# Designing a nanobody against PurS

A phenylalanine on a β-strand, with charged helix residues for neighbours, is the landmark of this site on PurS, a subunit of bacterial phosphoribosylformylglycinamidine synthase. All structures and binding effects described here are computed predictions, and none has been measured.

Target sequence: MKKWTVILEIFLKEGIFDPQGKTVKDALHNLGFKEVEEVRIGKVLKIDILGENKEEIISKVKKMSEIFLANPVTEDFVIRVEE

Starting nanobody: EVQLVESGGGLVQAGGSLRLFCAASGFSVDNYVTAWLRQAPGKRREWVADIKSDGNINYADSVKDRFTISRDNAKNTVSLQMNSLKPEDTAIYFCARTEVVINGGKVIDAEDYDYWGQGTQVTVSS

Predicted structure:
Amino acid sequence: MKKWTVILEIFLKEGIFDPQGKTVKDALHNLGFKEVEEVRIGKVLKIDILGENKEEIISKVKKMSEIFLANPVTEDFVIRVEE
Amino acid sequence: EVQLVESGGGLVQAGGSLRLFCAASGFSVDNYVTAWLRQAPGKRREWVADIKSDGNINYADSVKDRFTISRDNAKNTVSLQMNSLKPEDTAIYFCARTEVVINGGKVIDAEDYDYWGQGTQVTVSS
């Protein structure tokens, strides 16, 4: 067993309305950054997990993402293993 | 232990068809992004098509509607069906895989592929 650090980025699918992103864009425009065309908000999870090898860990975190951590209707994700 | 082995290349006349296969070992093809890239003589490697872990597919504009990427999870293979071939499709074709898992339709730059096969030559004569 070895400790693995996995970075999971979760973000809205293209075309899904992001009210938080719109609010941030409007605020940036009011602050003078009018060149901002779009802001999209996502989540990053840093997951420390025990496992024997990298392929095992990838499969587990992918499963966690598919069944719980990400909404399959509205979100996409990227998984990377640090190191 | 990660290995990618391409096959199915050869000589074909313009307008013809060819099917390439990539046999993967040391990983499951449905976990990662797997792609076909090609390198013509004297040119940089060019991304051709990719298939994401969730089955999302992207094609380069130059091959759209002529090439079809597919994946067989049971055989752990990725294939590229190439139709209506042109002389400019002549290249060494490589199967490649990313280090990261990507779910979704994001296009991935050629330099972001981490594991490569040896390549298979495709020659299209006029």

That phenylalanine is the target's Phe77. In the starting model, the nanobody's CDR3 loop runs alongside its strand, with binder Asn103 and Val101 making backbone hydrogen bonds to target Phe77 and Ile79. Binder Glu99 forms a salt bridge with target Lys54, while CDR1 rests against the helix. Each variant is compared with its parent, the best design up to that point.

1. V101W, in CDR3, is predicted to bind worse. The binder's valine sits against target Ile58 and Ile79, between helix and strand, whereas the tryptophan variant cannot be placed reliably. An indole ring is probably too bulky for that space.

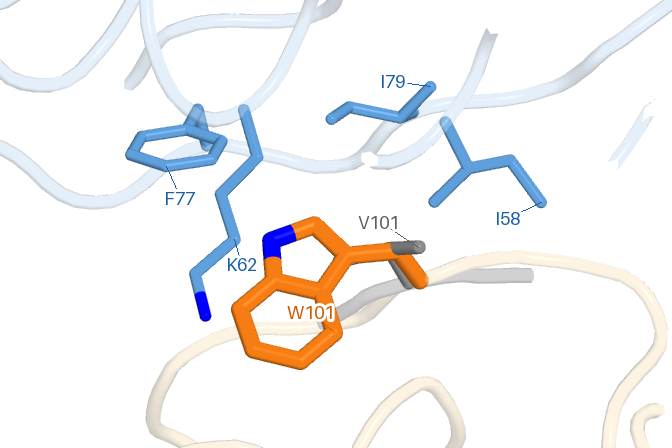
V101W near target Ile58, Lys62, Phe77 and Ile79, with the old side chain gray, the new one orange and target residues blue. The close-ups each come from a single predicted structure, whose polar contacts are dashed; only those that persist from model to model count as bonds in the text.

2. With N103W, further along CDR3, predicted affinity is lower. The asparagine lies against target Phe77 and pairs with its backbone, but with tryptophan no dependable binding mode emerges. The fused rings may be the wrong shape for this spot.

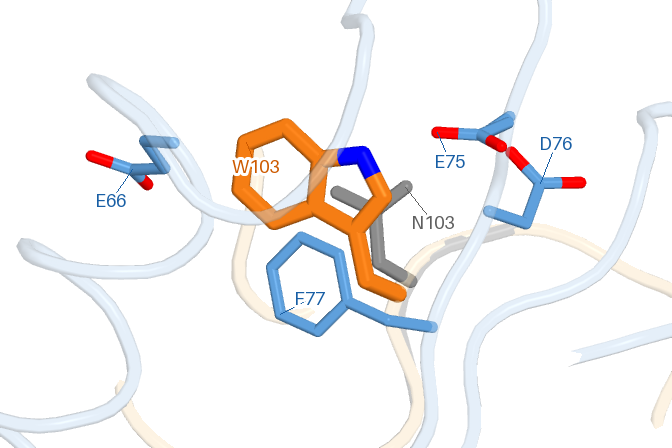
N103W beside target Glu66, Glu75, Asp76 and Phe77.

3. R97T, at the base of CDR3, is less likely to bind, by the model. The arginine has no persistent contact with PurS, yet replacing it leaves the complex poorly defined. Contacts do not explain this, though the arginine might support the loop's shape.

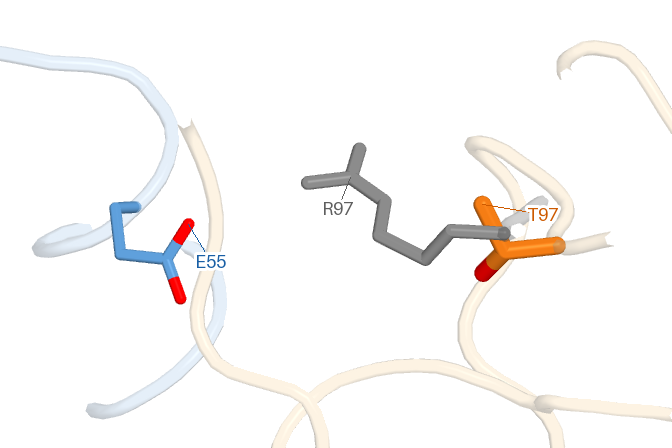
R97T with target Glu55.

4. G105R, in CDR3, leaves predicted affinity about the same, and the parent is kept. The glycine only grazes target Asp76, and the arginine finds no lasting partner despite that nearby negative charge. Binder Val101 also loses its contact with target Ile58.

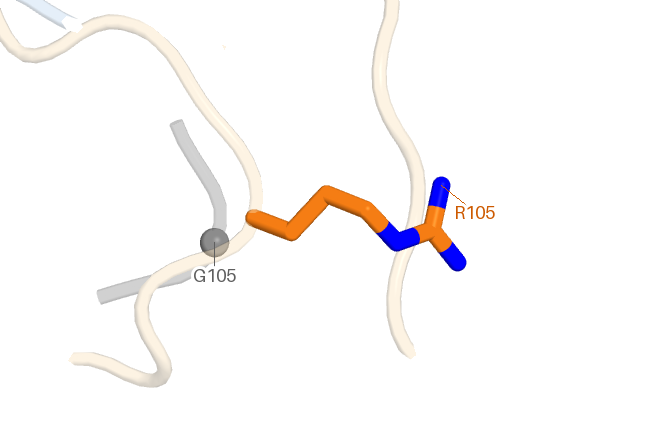
G105R, with no target residue near enough to draw.

5. G105P is predicted to bind better and becomes the parent. Proline skims target Asp76 just as glycine does, and binder Val100 loses contact with target Arg80, so added contacts are not the explanation. Proline restricts the backbone and may hold CDR3 in a shape suited to strand pairing.

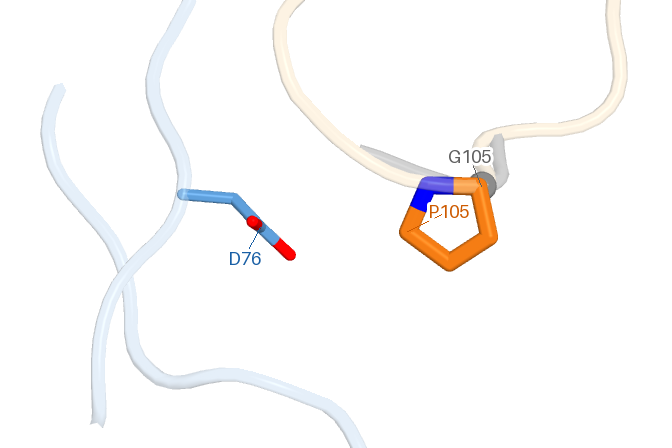
G105P next to target Asp76.

6. S53E, in CDR2, is predicted to destabilize the complex greatly. The serine makes only glancing contact with target Lys62. Glutamate might seem a natural partner for a lysine, but the model finds no convincing arrangement, suggesting that its length or charge is poorly accommodated.

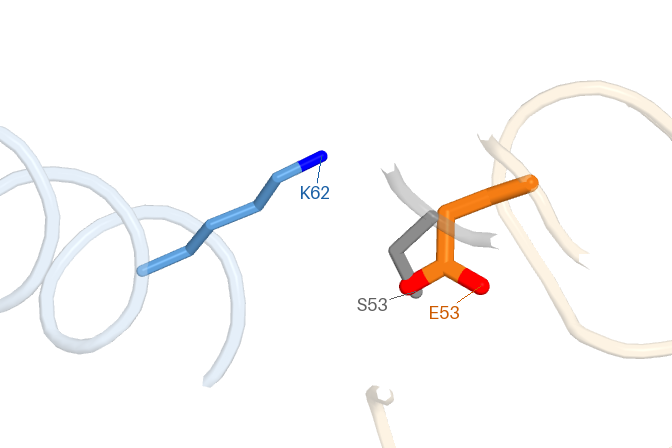
S53E near target Lys62.

7. I57T, also in CDR2, lowers predicted affinity. Neither side chain holds a contact with PurS. Elsewhere, binder Val100 regains target Arg80 and binder Pro105 meets target Phe11, so the contacts do not account for the decline. The isoleucine may matter within the nanobody itself.

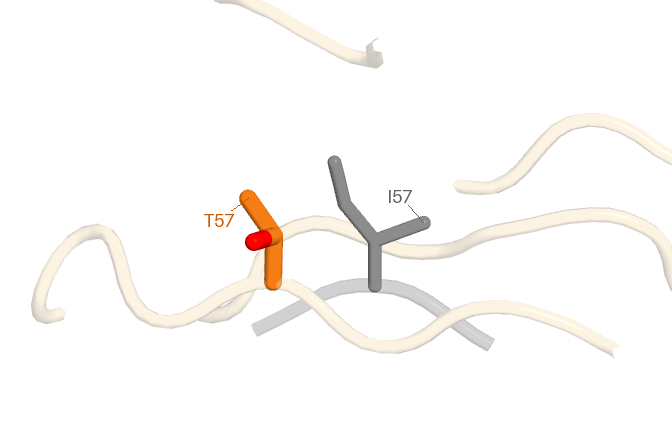
I57T, with no target residue within drawing range.

8. D30E/N103Y/K106Q, spanning CDR1 and CDR3, is predicted to bind worse. Binder Asp30 has a hydrogen bond to target Lys62 involving the backbone, while Glu30 hardly reaches that residue. Binder Tyr103 keeps the interactions with target Phe77 and adds Lys62 and Glu66. Binder Gln106 meets target Phe11, where the lysine had no regular partner, and binder Val100 regains target Arg80. The CDR1 change may outweigh these gains, but this variant cannot separate the three substitutions.

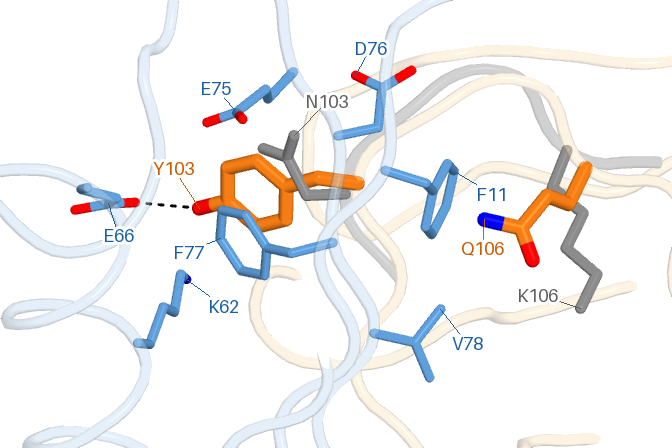
N103Y and K106Q among target residues including Phe11, Lys62, Glu66 and Phe77.

9. Predicted affinity is much lower with S53D. The serine's light touch on target Lys62 gives way to a complex the model cannot settle. Since aspartate is shorter than glutamate and also fares badly, length alone is unlikely to be the trouble at this CDR2 position.

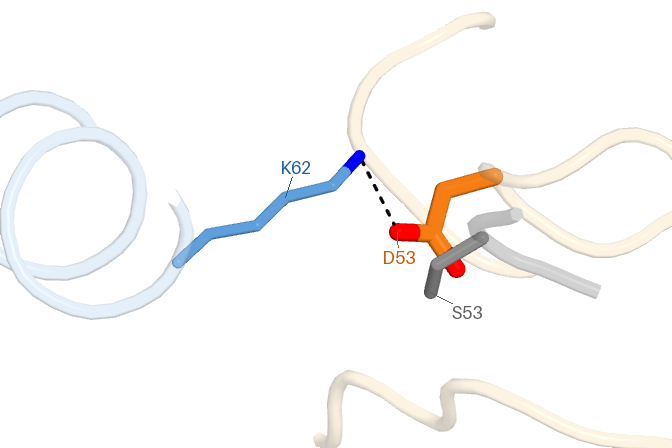
S53D near target Lys62.

10. S53Y is far less likely to bind, by the model. A large neutral ring replaces the small serine beside target Lys62, and again the nanobody has no reliable placement. Position 53 appears sensitive to bulk as well as to negative charge.

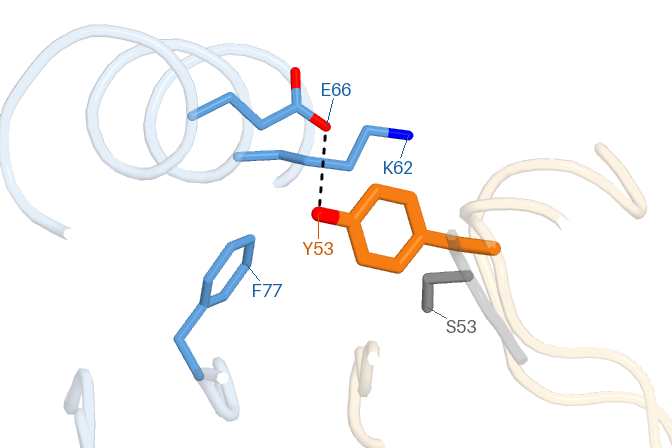
S53Y with target Lys62, Glu66 and Phe77.

11. S53N/E99D/K106Q is predicted to stabilize the complex, and all three substitutions join G105P in the parent. Binder Asn53 brushes target Lys62 as the serine did. Binder Asp99 keeps the salt bridge to target Lys54 and now nestles against it, without glutamate's close approach to the like-charged target Glu83. Binder Gln106 gains contacts with target Phe11 and Val78. Elsewhere, binder Val100 and Asp112 engage target Arg80, the latter through a salt bridge, and binder Val101 reaches target Lys62. In CDR1, Asp30 and Asn31 give up their hydrogen bonds to the helix, and Asn31 leaves target Ile58. The interface seems to shift toward CDR3, though no single substitution can be credited here.

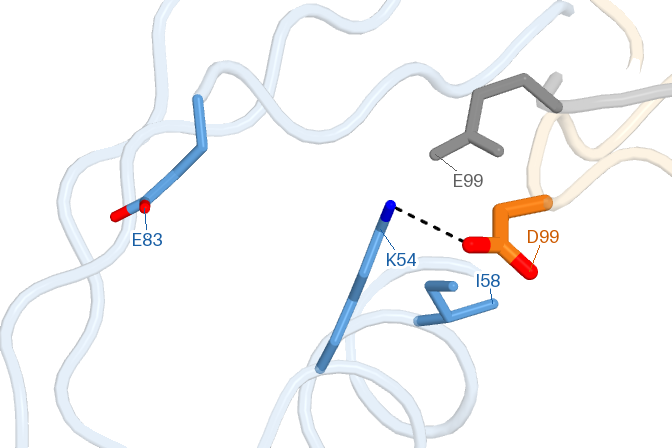
E99D with target Lys54, Ile58 and Glu83.

12. Q106V, in CDR3, is predicted to bind worse. Both side chains rest on target Phe11 and Val78, so the contacts leave the difference unexplained. The longer, polar glutamine may suit this part of the loop better than a β-branched valine.

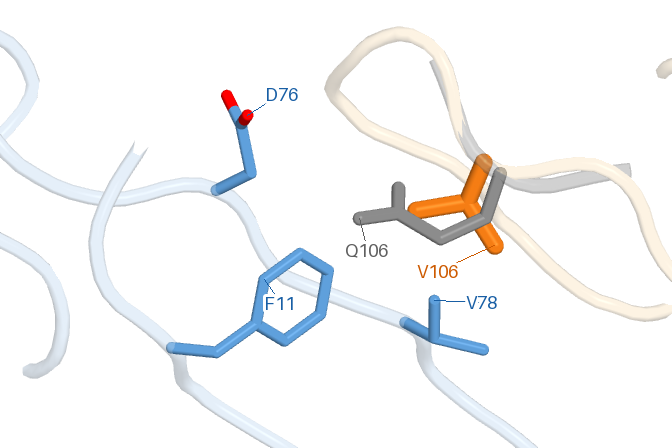
Q106V against target Phe11, Asp76 and Val78.

13. D99E restores the original CDR3 glutamate, and predicted affinity is far lower. The aspartate's close salt bridge with target Lys54 is replaced by no well-defined complex at all. This isolates aspartate as important in the current parent. Earlier designs accommodate glutamate, so the shifted interface may leave less room for its extra methylene group.

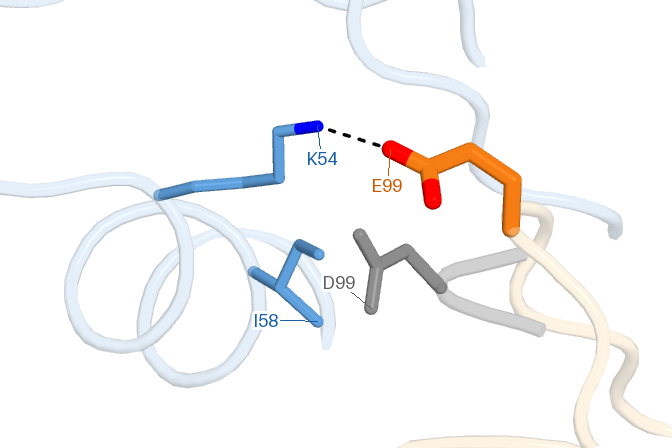
D99E beside target Lys54 and Ile58.

14. With N103Y alone, predicted affinity is higher, and the variant becomes the parent. Tyrosine preserves asparagine's packing and backbone hydrogen bond with target Phe77. It also reaches the target helix, lying against Lys62 and Glu66 and hydrogen bonding to the latter, while binder Asp99 gains contact with target Ile58. Bridging strand and helix plausibly explains the benefit. The decline in variant 8 may therefore reflect its other substitutions or its different parent.

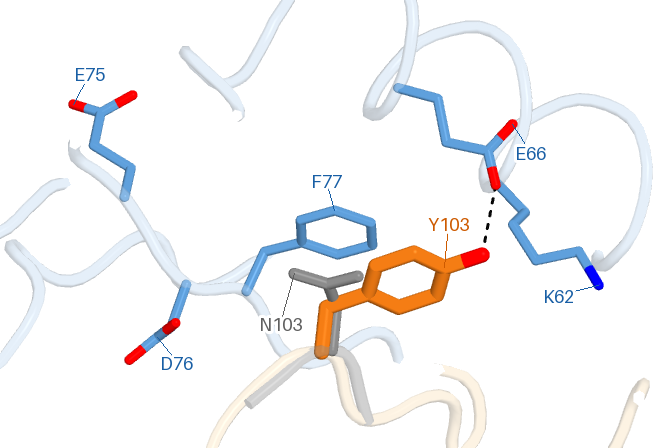
N103Y among target Lys62, Glu66, Glu75, Asp76 and Phe77.

15. N31Y/D99M/Y103K is predicted to bind much worse, with no trustworthy structure for the complex. Methionine cannot reproduce binder Asp99's salt bridge to target Lys54, and lysine at 103 trades a ring for a positive charge near target Lys62. In CDR1, tyrosine adds bulk where Asn31 only just reaches that same Lys62. Any of these could contribute.

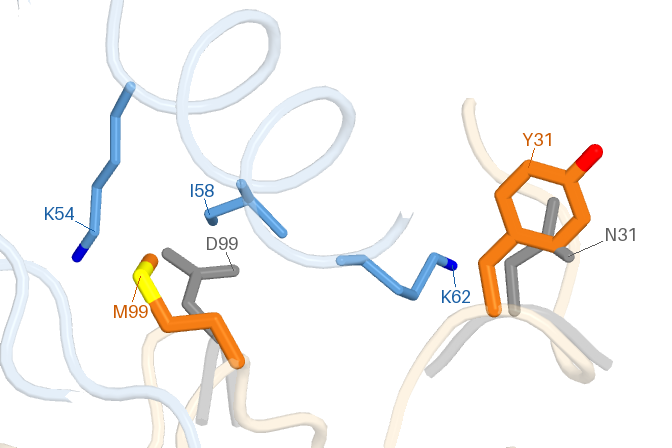
D99M and N31Y overlaid on the parent's pose, with target Lys54, Ile58 and Lys62.

16. Y103P/P105G/Q106H, all in CDR3, is predicted to destabilize the complex severely, leaving its geometry uncertain. Proline at 103 lacks both a backbone NH and the ring that lies against target Phe77. Glycine at 105 restores flexibility near target Asp76, and histidine replaces the glutamine resting on target Phe11 and Val78. Their individual costs cannot be told apart.

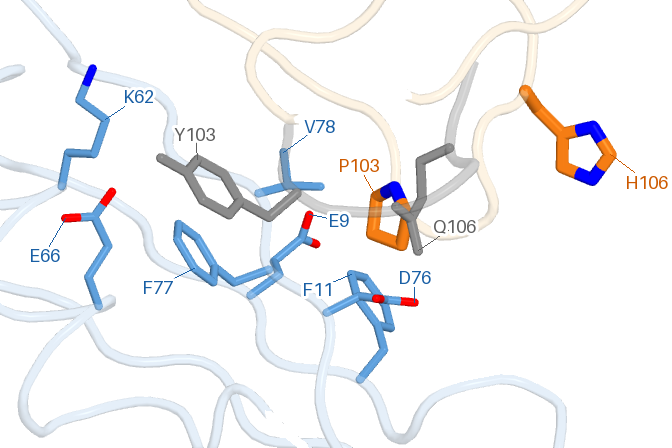
Y103P and Q106H overlaid on the parent's pose, with target residues including Phe11, Glu66, Phe77 and Val78.

17. Y103L is much less likely to bind, by the model. The tyrosine spans target Lys62, Glu66 and Phe77, while the leucine variant has no credible binding mode. Hydrophobicity alone seems insufficient, since leucine offers neither a flat ring nor a polar group for Glu66.

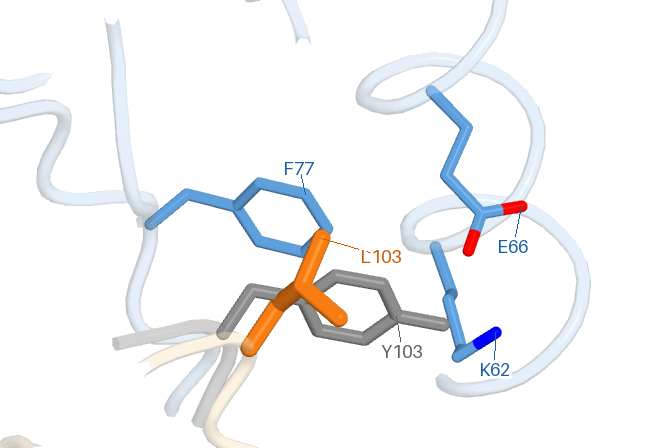
Y103L with target Lys62, Glu66 and Phe77.

The best design overall is variant 14, carrying S53N/E99D/N103Y/G105P/K106Q. It is predicted to bind far better than the starting nanobody, with moderate confidence in the modelled interface.

Final nanobody: EVQLVESGGGLVQAGGSLRLFCAASGFSVDNYVTAWLRQAPGKRREWVADIKNDGNINYADSVKDRFTISRDNAKNTVSLQMNSLKPEDTAIYFCARTDVVIYGPQVIDAEDYDYWGQGTQVTVSS

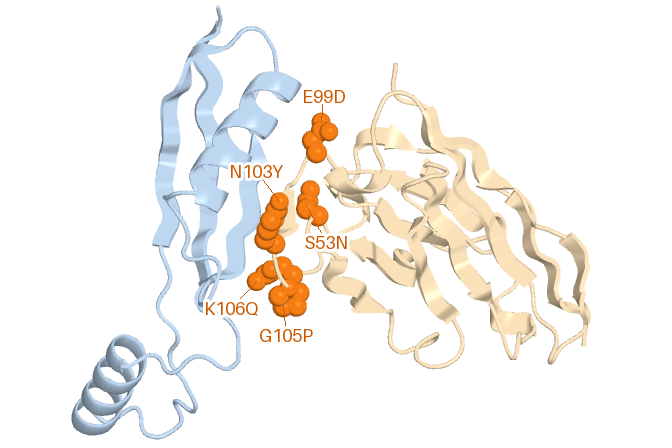
The final complex, with PurS pale blue, the nanobody pale orange and side chains that differ from the start as orange spheres.

For this target, the predictions favor a CDR3 that pairs with the PurS strand through the backbone of binder positions 101 and 103. Binder Val100, Val101 and Ile102 supply aliphatic packing along target Arg80, Ile79 and Val78. Tyrosine is preferred at 103, where it links target Phe77 to Lys62 and Glu66. Aspartates at binder 99 and 112 meet target Lys54 and Arg80, glutamine at 106 covers target Phe11 and Val78, and proline at 105 probably steadies the loop.

The predictions disfavor tryptophan at binder 101 or 103, leucine at 103, valine at 106 and a return to glutamate at 99. Binder position 53 fares best when small and neutral, as serine or asparagine. They also favor keeping binder Arg97 and Ile57, even though neither holds a contact with PurS.